# Side-chain changes in a minibinder against ubiquitin-60S ribosomal protein L40-like

The target is ubiquitin-60S ribosomal protein L40-like from Percomorphaceae.

Target sequence: MPRIYQVVVHGLRGEKMIIDLCNTEEQMKSMTVLQLKKKIFQKLPEGVGSDDLRLIFGDQALDEDSTLLCKYGVQHLSTIHIVIKVPGGGFPEKGDGGMGDKDKSQSMEKLAKF

Starting binder sequence: SIMRILRLIVNYFYRLKKEGKIKKDVYVNMYDEYHVLVLEYDPKKGKMVFYVFPIKEMLKIIQ

Co-folded model of the target and the binder:
């Protein structure tokens, strides 16, 4: 068991930061996404808007503030990415919202070429 | 600067979304000194898909 539970955060300029979370396994098991967000955002430069920021663990967005980190599988030395959400919201496209899988590579090529 | 590059990338994807060319949620950051991280939310899998592009190639596209 570590004496200090930490995560590695990839920040807005590609830098890596180690963020101290807590000192006990009991505290770690009870830590929420909101608590993690607060600890990370206090390390950001003044004036960075947080409304557009999201935290990513593996292939999951940590979007449910009240959910425990352990439910997402976050543990000691897990890697967290800070990312900027591009505005314009993800709305389901009427009639064809299920197209994501089949154009995964093609979608990025279209994003890059348009 | 790096923050200016990131703003250009955000604006590019924002424009594509406004034009209807992108239907999925997109997230961006710098991956490292030479690369951009782009994530696309796949609602079918409920997961993010990661793409890493060289900054130079991204800037050619953005023009």
């Amino acid at each position: 068991m570590p004496r200090i539970y930490q995560v590695v955060v990839h920040g807005l300029r590609g830098e890596k930061m180690i963020i101290d979370l807590c000192n006990t396994e009991e505290q770690m098991k009870s830590m929420t996404v909101l608590q993690l967000k607060k600890k990370i955002f206090q390390k950001l430069p003044e004036g960075v808007g947080s409304d557009d920021l999201r935290l990513i663990f593996g292939d999951q967005a940590l979007d449910e503030d009240s959910t425990l980190l352990c439910k997402y599988g976050v543990q000691h030395l897990s890697t967290i990415h800070i990312v900027i959400k591009v505005p314009g919201g993800g709305f389901p496209e009427k009639g064809d919202g299920g197209m994501g899988d089949k154009d995964k590579s093609q979608s990025m090529e279209k994003l890059a070429k348009f | 600067s790096i923050m200016r590059i990131l703003r250009l990338i955000v604006n590019y994807f924002y424009r594509l979304k406004k034009e209807g060319k992108i239907k999925k949620d997109v997230y961006v950051n710098m991956y490292d000194e030479y690369h951009v991280l782009v994530l696309e939310y796949d609602p079918k899998k409920g997961k993010m898909v990661f793409y890493v592009f060289p900054i130079k190639e991204m800037l050619k596209i953005i023009q």

All structures are computed rather than measured, and the effect of each sequence change is likewise inferred from a prediction of the interface.

## The first strand and the helix

The first mutant combines Leu16Asp, Asp25Ile and Asn29Tyr. In the starting binder, which serves as the reference, Leu16 grazes target Leu111 and Asp25 grazes target Lys85. Binder Asn29 hydrogen-bonds to the backbone of target Gly11 and Ile82 and rests against Leu12 and Val83. The predicted effect on binding is strongly detrimental. The mutant cannot be placed reliably on the target. A bulky tyrosine may fit poorly where asparagine meets the target backbone, but the three changes cannot be separated.

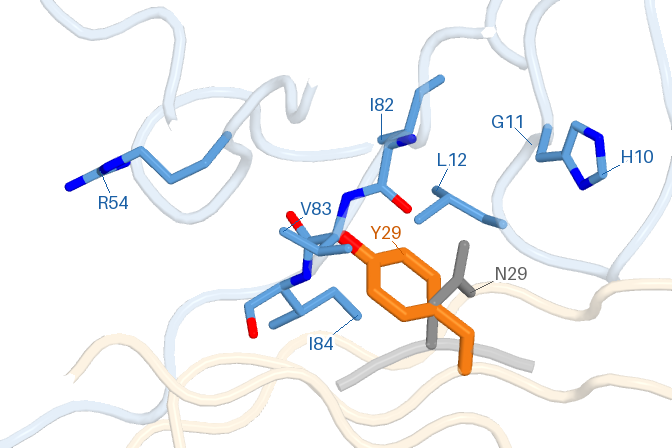
Asn29Tyr, laid onto the reference pose near target His10, Gly11, Leu12, Ile82 and Val83, with the old side chain gray, the new one orange and target residues blue. In every panel, a dashed line is a polar contact in that particular model; a bond that most other predictions lack is treated as absent in the text.

Leu6Phe enlarges a binder helix residue that lightly touches target Leu12 and Ile84. The modelled mutant probably binds the target far less tightly. No dependable pose emerges, which suggests that the space beside these aliphatic target residues cannot accommodate a rigid aromatic ring.

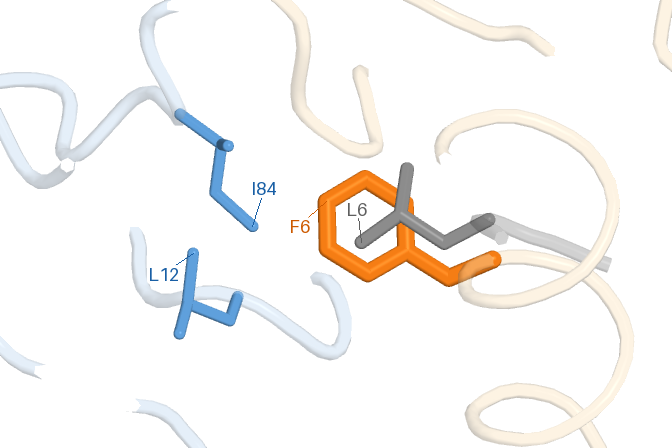
Leu6Phe beside target Leu12 and Ile84.

Tyr27Asn replaces a ring on the binder's first strand that lies against target Arg54, Val83, Ile84 and Lys85. Relative to the reference, the change makes the predicted interaction much weaker. The binder's position becomes uncertain. Tyrosine can cover both hydrophobic side chains and the aliphatic stems of arginine and lysine, a surface that a short amide presumably cannot span.

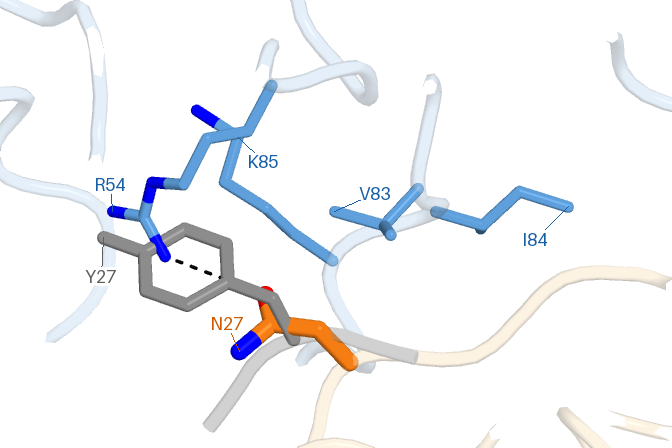
Tyr27Asn with target Arg54, Val83, Ile84 and Lys85.

Further along that strand, Tyr31His alters a residue in marginal contact with target Gly14. Its computed effect on binding is favorable, and the mutant becomes the reference. His31 has no persistent partner on the target. Elsewhere, binder Val10 gains contact with target Ile84, while binder Met48 leaves target Ile56. The benefit may be indirect, since the contacts at position 31 do not explain it.

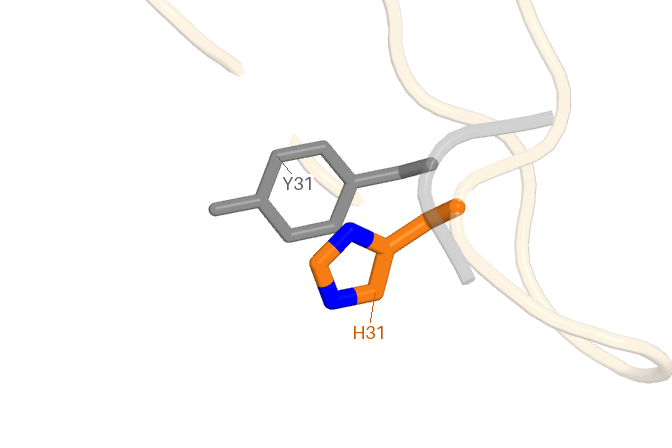
Tyr31His, with no target residue near enough to be drawn.

Phe13Tyr adds a hydroxyl to a binder helix ring that sits against target Val86 and Leu111. The binder is expected to hold the target less tightly, and the change is not kept. Tyr13 retains Val86 but loses Leu111, and binder Lys17 trades target Gly88 for Phe91. The polar hydroxyl may be unwelcome where the ring meets the target leucine.

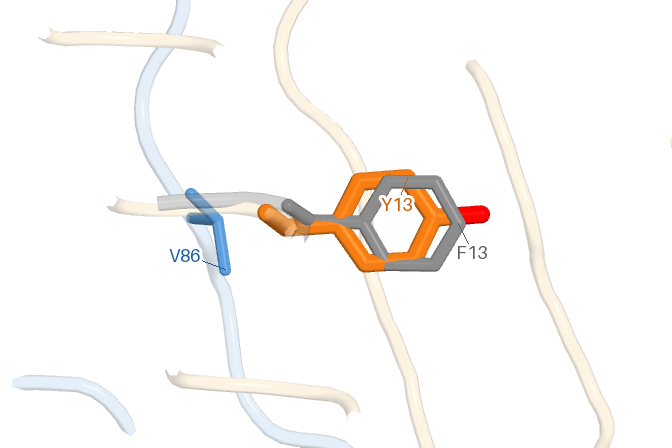
Phe13Tyr beside target Val86, with the reference binder laid onto the new pose.

Asn29Glu lengthens and charges the strand residue that bonds to the backbone of target Gly11 and Ile82 and touches Leu12 and Val83. Compared with the reference, the predicted interaction is much stronger, so Glu29 joins His31 in a new reference. The glutamate gives up those backbone bonds, keeps target Leu12 and Val83, and reaches target His10 and His81, hydrogen-bonding to the latter. Its extra length plausibly brings a good acceptor within range of the histidine.

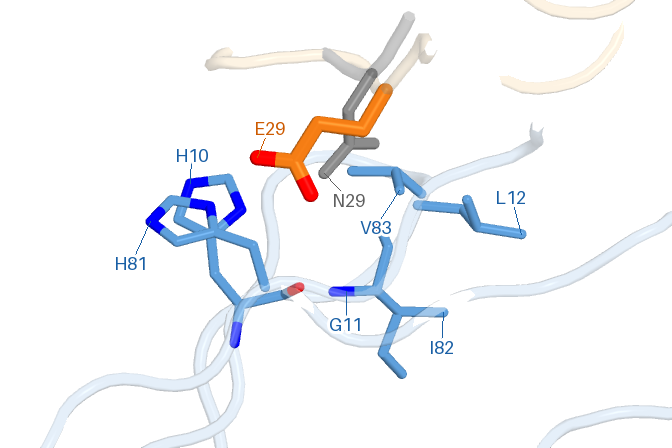
Asn29Glu among target His10, Gly11, Leu12, His81, Ile82 and Val83.

## The third strand and the helix face

The next mutant carries Val10Asn, Gly20Ser and Phe53Tyr. Binder Val10 contacts target Ile84, the loop residue Gly20 has no lasting target contact, and Phe53 on the third strand meets target Leu111 and Phe114. Together the changes have a strongly detrimental effect on predicted binding. The complex has no well-defined arrangement. Placing a polar amide against an isoleucine is one plausible cause, although Val10Asn is not tested alone.

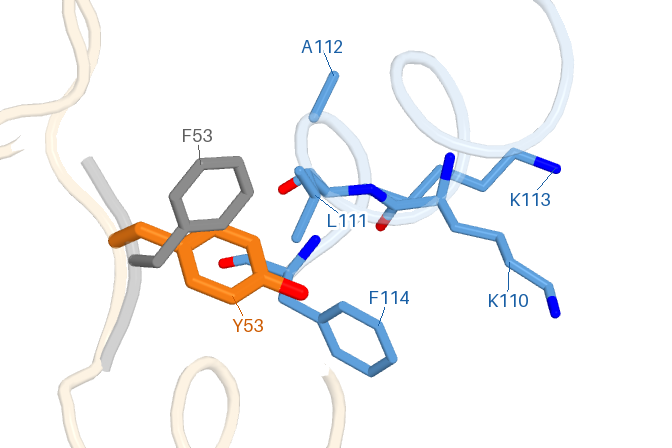
Phe53Tyr, laid onto the reference pose beside target Lys110 through Phe114.

Pro54Phe changes a third-strand residue that makes no consistent contact with the target. It probably leaves the binder attached far less tightly, according to the prediction. Phe54 also finds no partner, but the pose shifts. Binder Glu29 leaves target His10 and Leu12 for Gly11, and binder Met30 loses its backbone hydrogen bond with target Leu12. Binder Asp25 and His31 now touch target Pro87 and His10, respectively. Proline restricts the backbone and may help maintain the shape that positions the first strand.

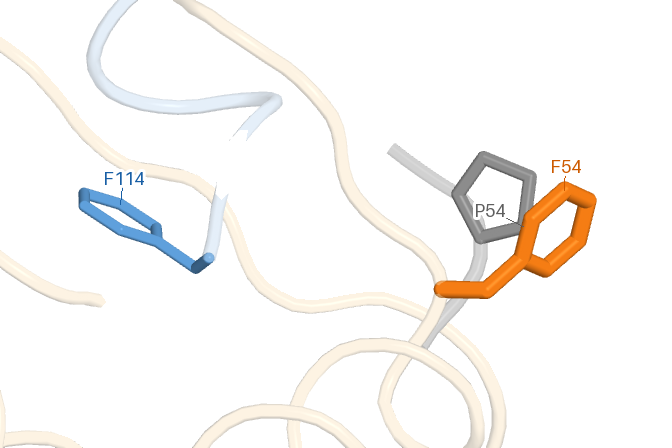
Pro54Phe with target Phe114.

Phe13Val shrinks the helix residue that, in this reference, rests on target Val86. The modelled interaction is much weaker than that of the reference. Val13 still reaches Val86, but the binder moves, bringing its Met48 to target Gln60 and its Tyr51 to target Met108. A small, branched side chain may fill this space poorly, and valine is also less suited to a helix.

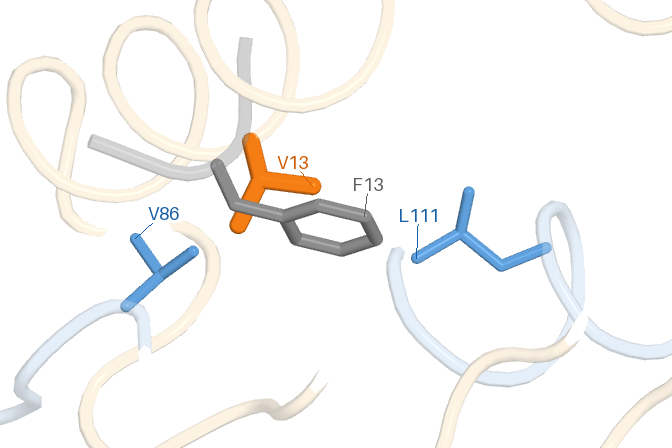
Phe13Val with target Val86 and Leu111.

Ile2Pro lies at the beginning of the binder helix, where isoleucine leans on target Arg13. Its predicted effect on binding is neutral, and the reference stands. Pro2 preserves that contact, while binder Phe53 picks up target Ser107 and Lys110. Proline is likely tolerated because the first turn of a helix does not need the backbone hydrogen that it lacks.

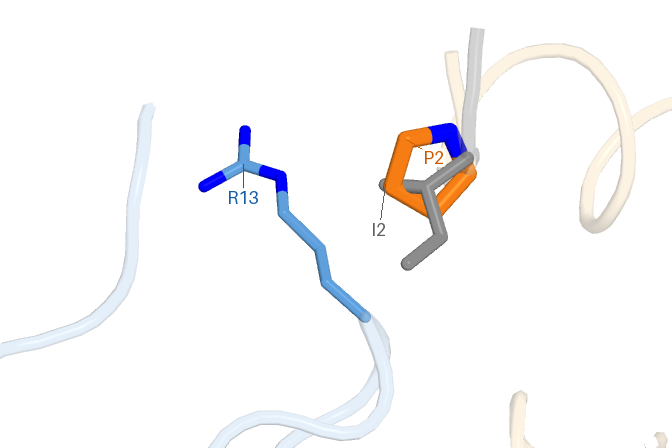
Ile2Pro beside target Arg13.

Tyr51Ala removes a third-strand ring with no stable target contact in the reference. The binder is expected to bind far less tightly. Ala51 likewise makes no lasting contact, yet the pose changes: binder Phe50 loses target Gly58 and Asp59, and binder Lys23 meets target Phe91. The tyrosine may support the binder's own fold and thereby position its neighbor.

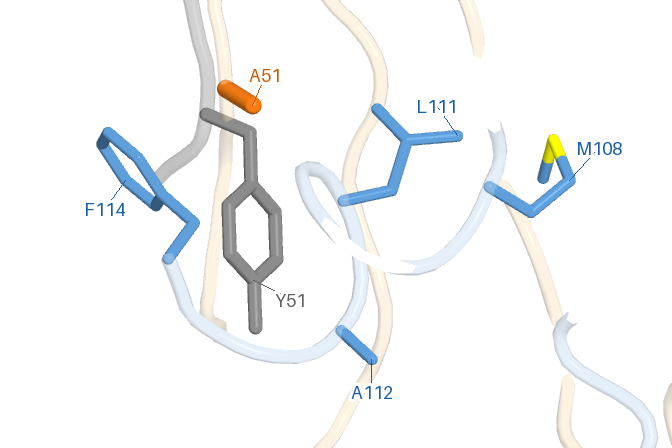
Tyr51Ala with target Met108, Leu111, Ala112 and Phe114.

## The sheet facing target His81

Glu29Asn, Leu37Gln and Phe50Trp together alter all three binder strands. Glu29 hydrogen-bonds to target His81 and touches His10, Leu12 and Val83. Binder Leu37 only brushes His81, and binder Phe50 lies on target Gly58 and Asp59. Relative to the reference, the changes make the predicted interaction stronger, and all are carried into a new reference.

Asn29 and Gln37 both hydrogen-bond to target His81, and Asn29 regains the backbone of target Ile82. Trp50 covers target Ile56 and His81 and bonds to the Gly58 backbone. Binder Met3 and Tyr27 gain target Leu12 and Ile56, respectively, and the binder Met30 backbone exchanges target Gly14 for His10. Binder Lys47 and Met48 lose contacts with target Asp59. Surrounding His81 with amides and an indole may explain why asparagine now serves where glutamate was earlier preferred, but no single change can take the credit.

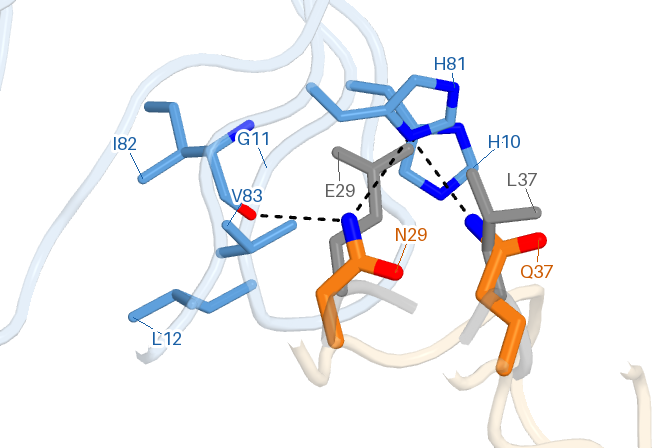
Glu29Asn and Leu37Gln with target His10, Leu12, His81, Ile82 and Val83.

## The helix, its adjoining loop and the interface rim

Glu19Met removes a charge at the end of the binder helix, where glutamate skims target Pro92. The computed effect on binding is neutral, and the change is not retained. Met19 has no regular target contact, so the added hydrophobic surface apparently finds nothing to cover.

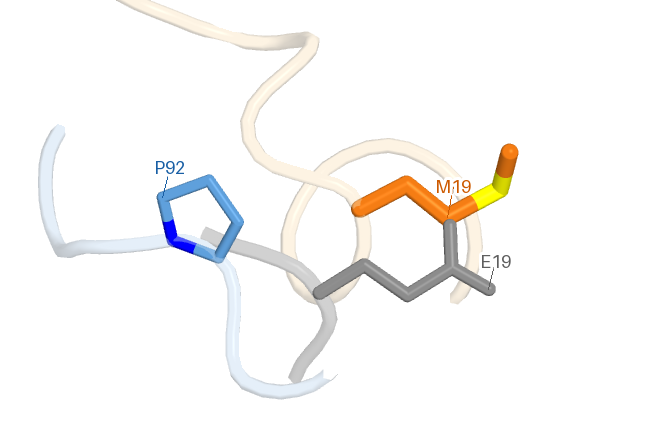
Glu19Met near target Pro92.

Another mutant combines Lys23Asn, Val28Lys and His31Phe. Binder Lys23 lightly touches target Gly88 and Gly89, Val28 pairs its backbone with target Ile84, and His31 grazes target His10 and Gly14. In the prediction, these changes probably leave binding far looser. No reliable pose is obtained. A lysine within the paired strand could disturb its packing, but the other changes may also contribute.

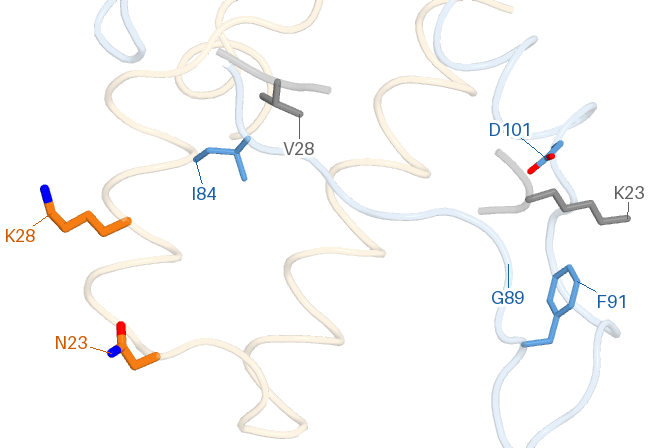
Val28Lys and Lys23Asn, laid onto the reference pose with target Ile84, Gly89, Phe91 and Asp101.

Phe53Tyr is now made alone, in a reference whose Phe53 has no sustained target contact. It makes the predicted interaction neither stronger nor weaker and is not kept. Tyr53 also stays unengaged. Binder Val10 and Lys17 gain contact with target Val86 as binder Tyr14 loses it, while binder Met3 and Ile22 release target Leu12 and Gly89. This tolerance points toward Val10Asn or Gly20Ser in the earlier triple mutant, although the ring did touch the target in that background.

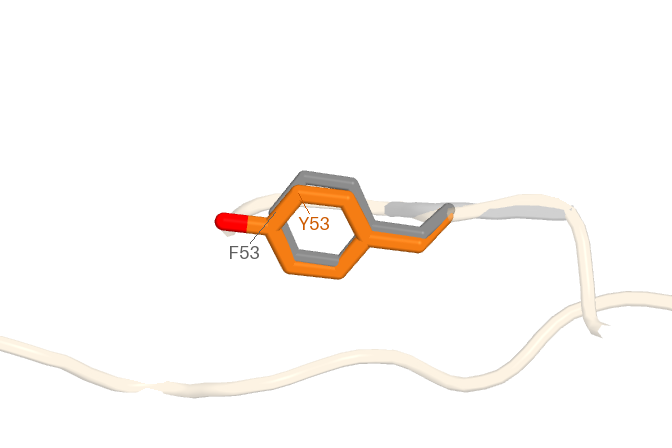
Phe53Tyr, with the reference binder laid onto the new pose and no target residue close enough to draw.

Phe13Tyr is repeated in the present reference, where the ring contacts target Val86. Its expected effect on binding is neutral, and phenylalanine stays. Tyr13 keeps the same partner. Here the ring has no contact with target Leu111 to lose, which may be why the hydroxyl costs less than before.

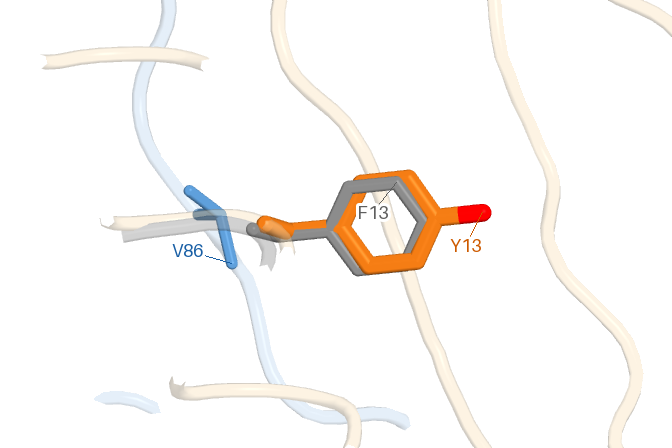
Phe13Tyr next to target Val86, with the reference binder laid onto the new pose.

Lys18Asn shortens a binder helix residue in glancing contact with target Pro92. The modelled mutant probably binds just as tightly, and the reference is unchanged. Asn18 has no enduring target contact, consistent with a peripheral position that contributes little.

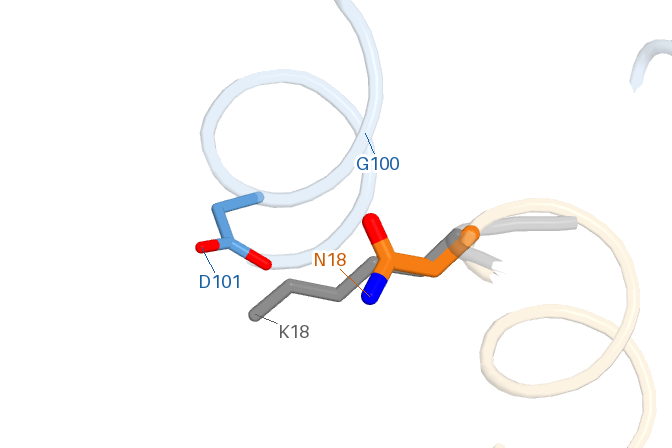
Lys18Asn with target Gly100 and Asp101, the reference binder laid onto the new pose.

## The whole interface

The best design is the mutant produced by Glu29Asn, Leu37Gln and Phe50Trp, and its predicted binding is far better than that of the start. Because position 29 returns to asparagine, its net changes are Tyr31His, Leu37Gln and Phe50Trp.

Final binder sequence: SIMRILRLIVNYFYRLKKEGKIKKDVYVNMHDEYHVQVLEYDPKKGKMVWYVFPIKEMLKIIQ

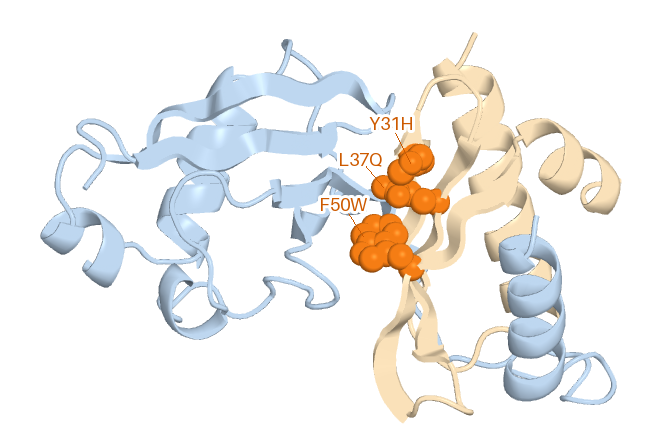
The final complex, with the target pale blue, the binder pale orange and the side chains that differ from the start as orange spheres.

The predictions favor a binder whose first strand pairs with the target backbone, joining binder Val26, Val28 and Met30 to target Val86, Ile84 and Leu12. They favor a broad aromatic side chain at binder position 27, across target Arg54, Ile56, Val83 and Lys85. Target His81 is best served by hydrogen-bonding partners: binder Glu29 or, better, Asn29 together with Gln37 and Trp50. Histidine is preferred to tyrosine at position 31, for reasons the contacts leave open.

On the binder helix, the predictions favor hydrophobic residues of matching size, with Leu6 and Val10 against target Ile84 and a ring at position 13 against target Val86. Positions 2, 18 and 19 tolerate the changes tried. The changes to avoid are phenylalanine at position 6, shrinking the rings at 13 or 27, and replacements such as Tyr51Ala and Pro54Phe, which shift the modelled pose from positions that make no lasting contact with the target.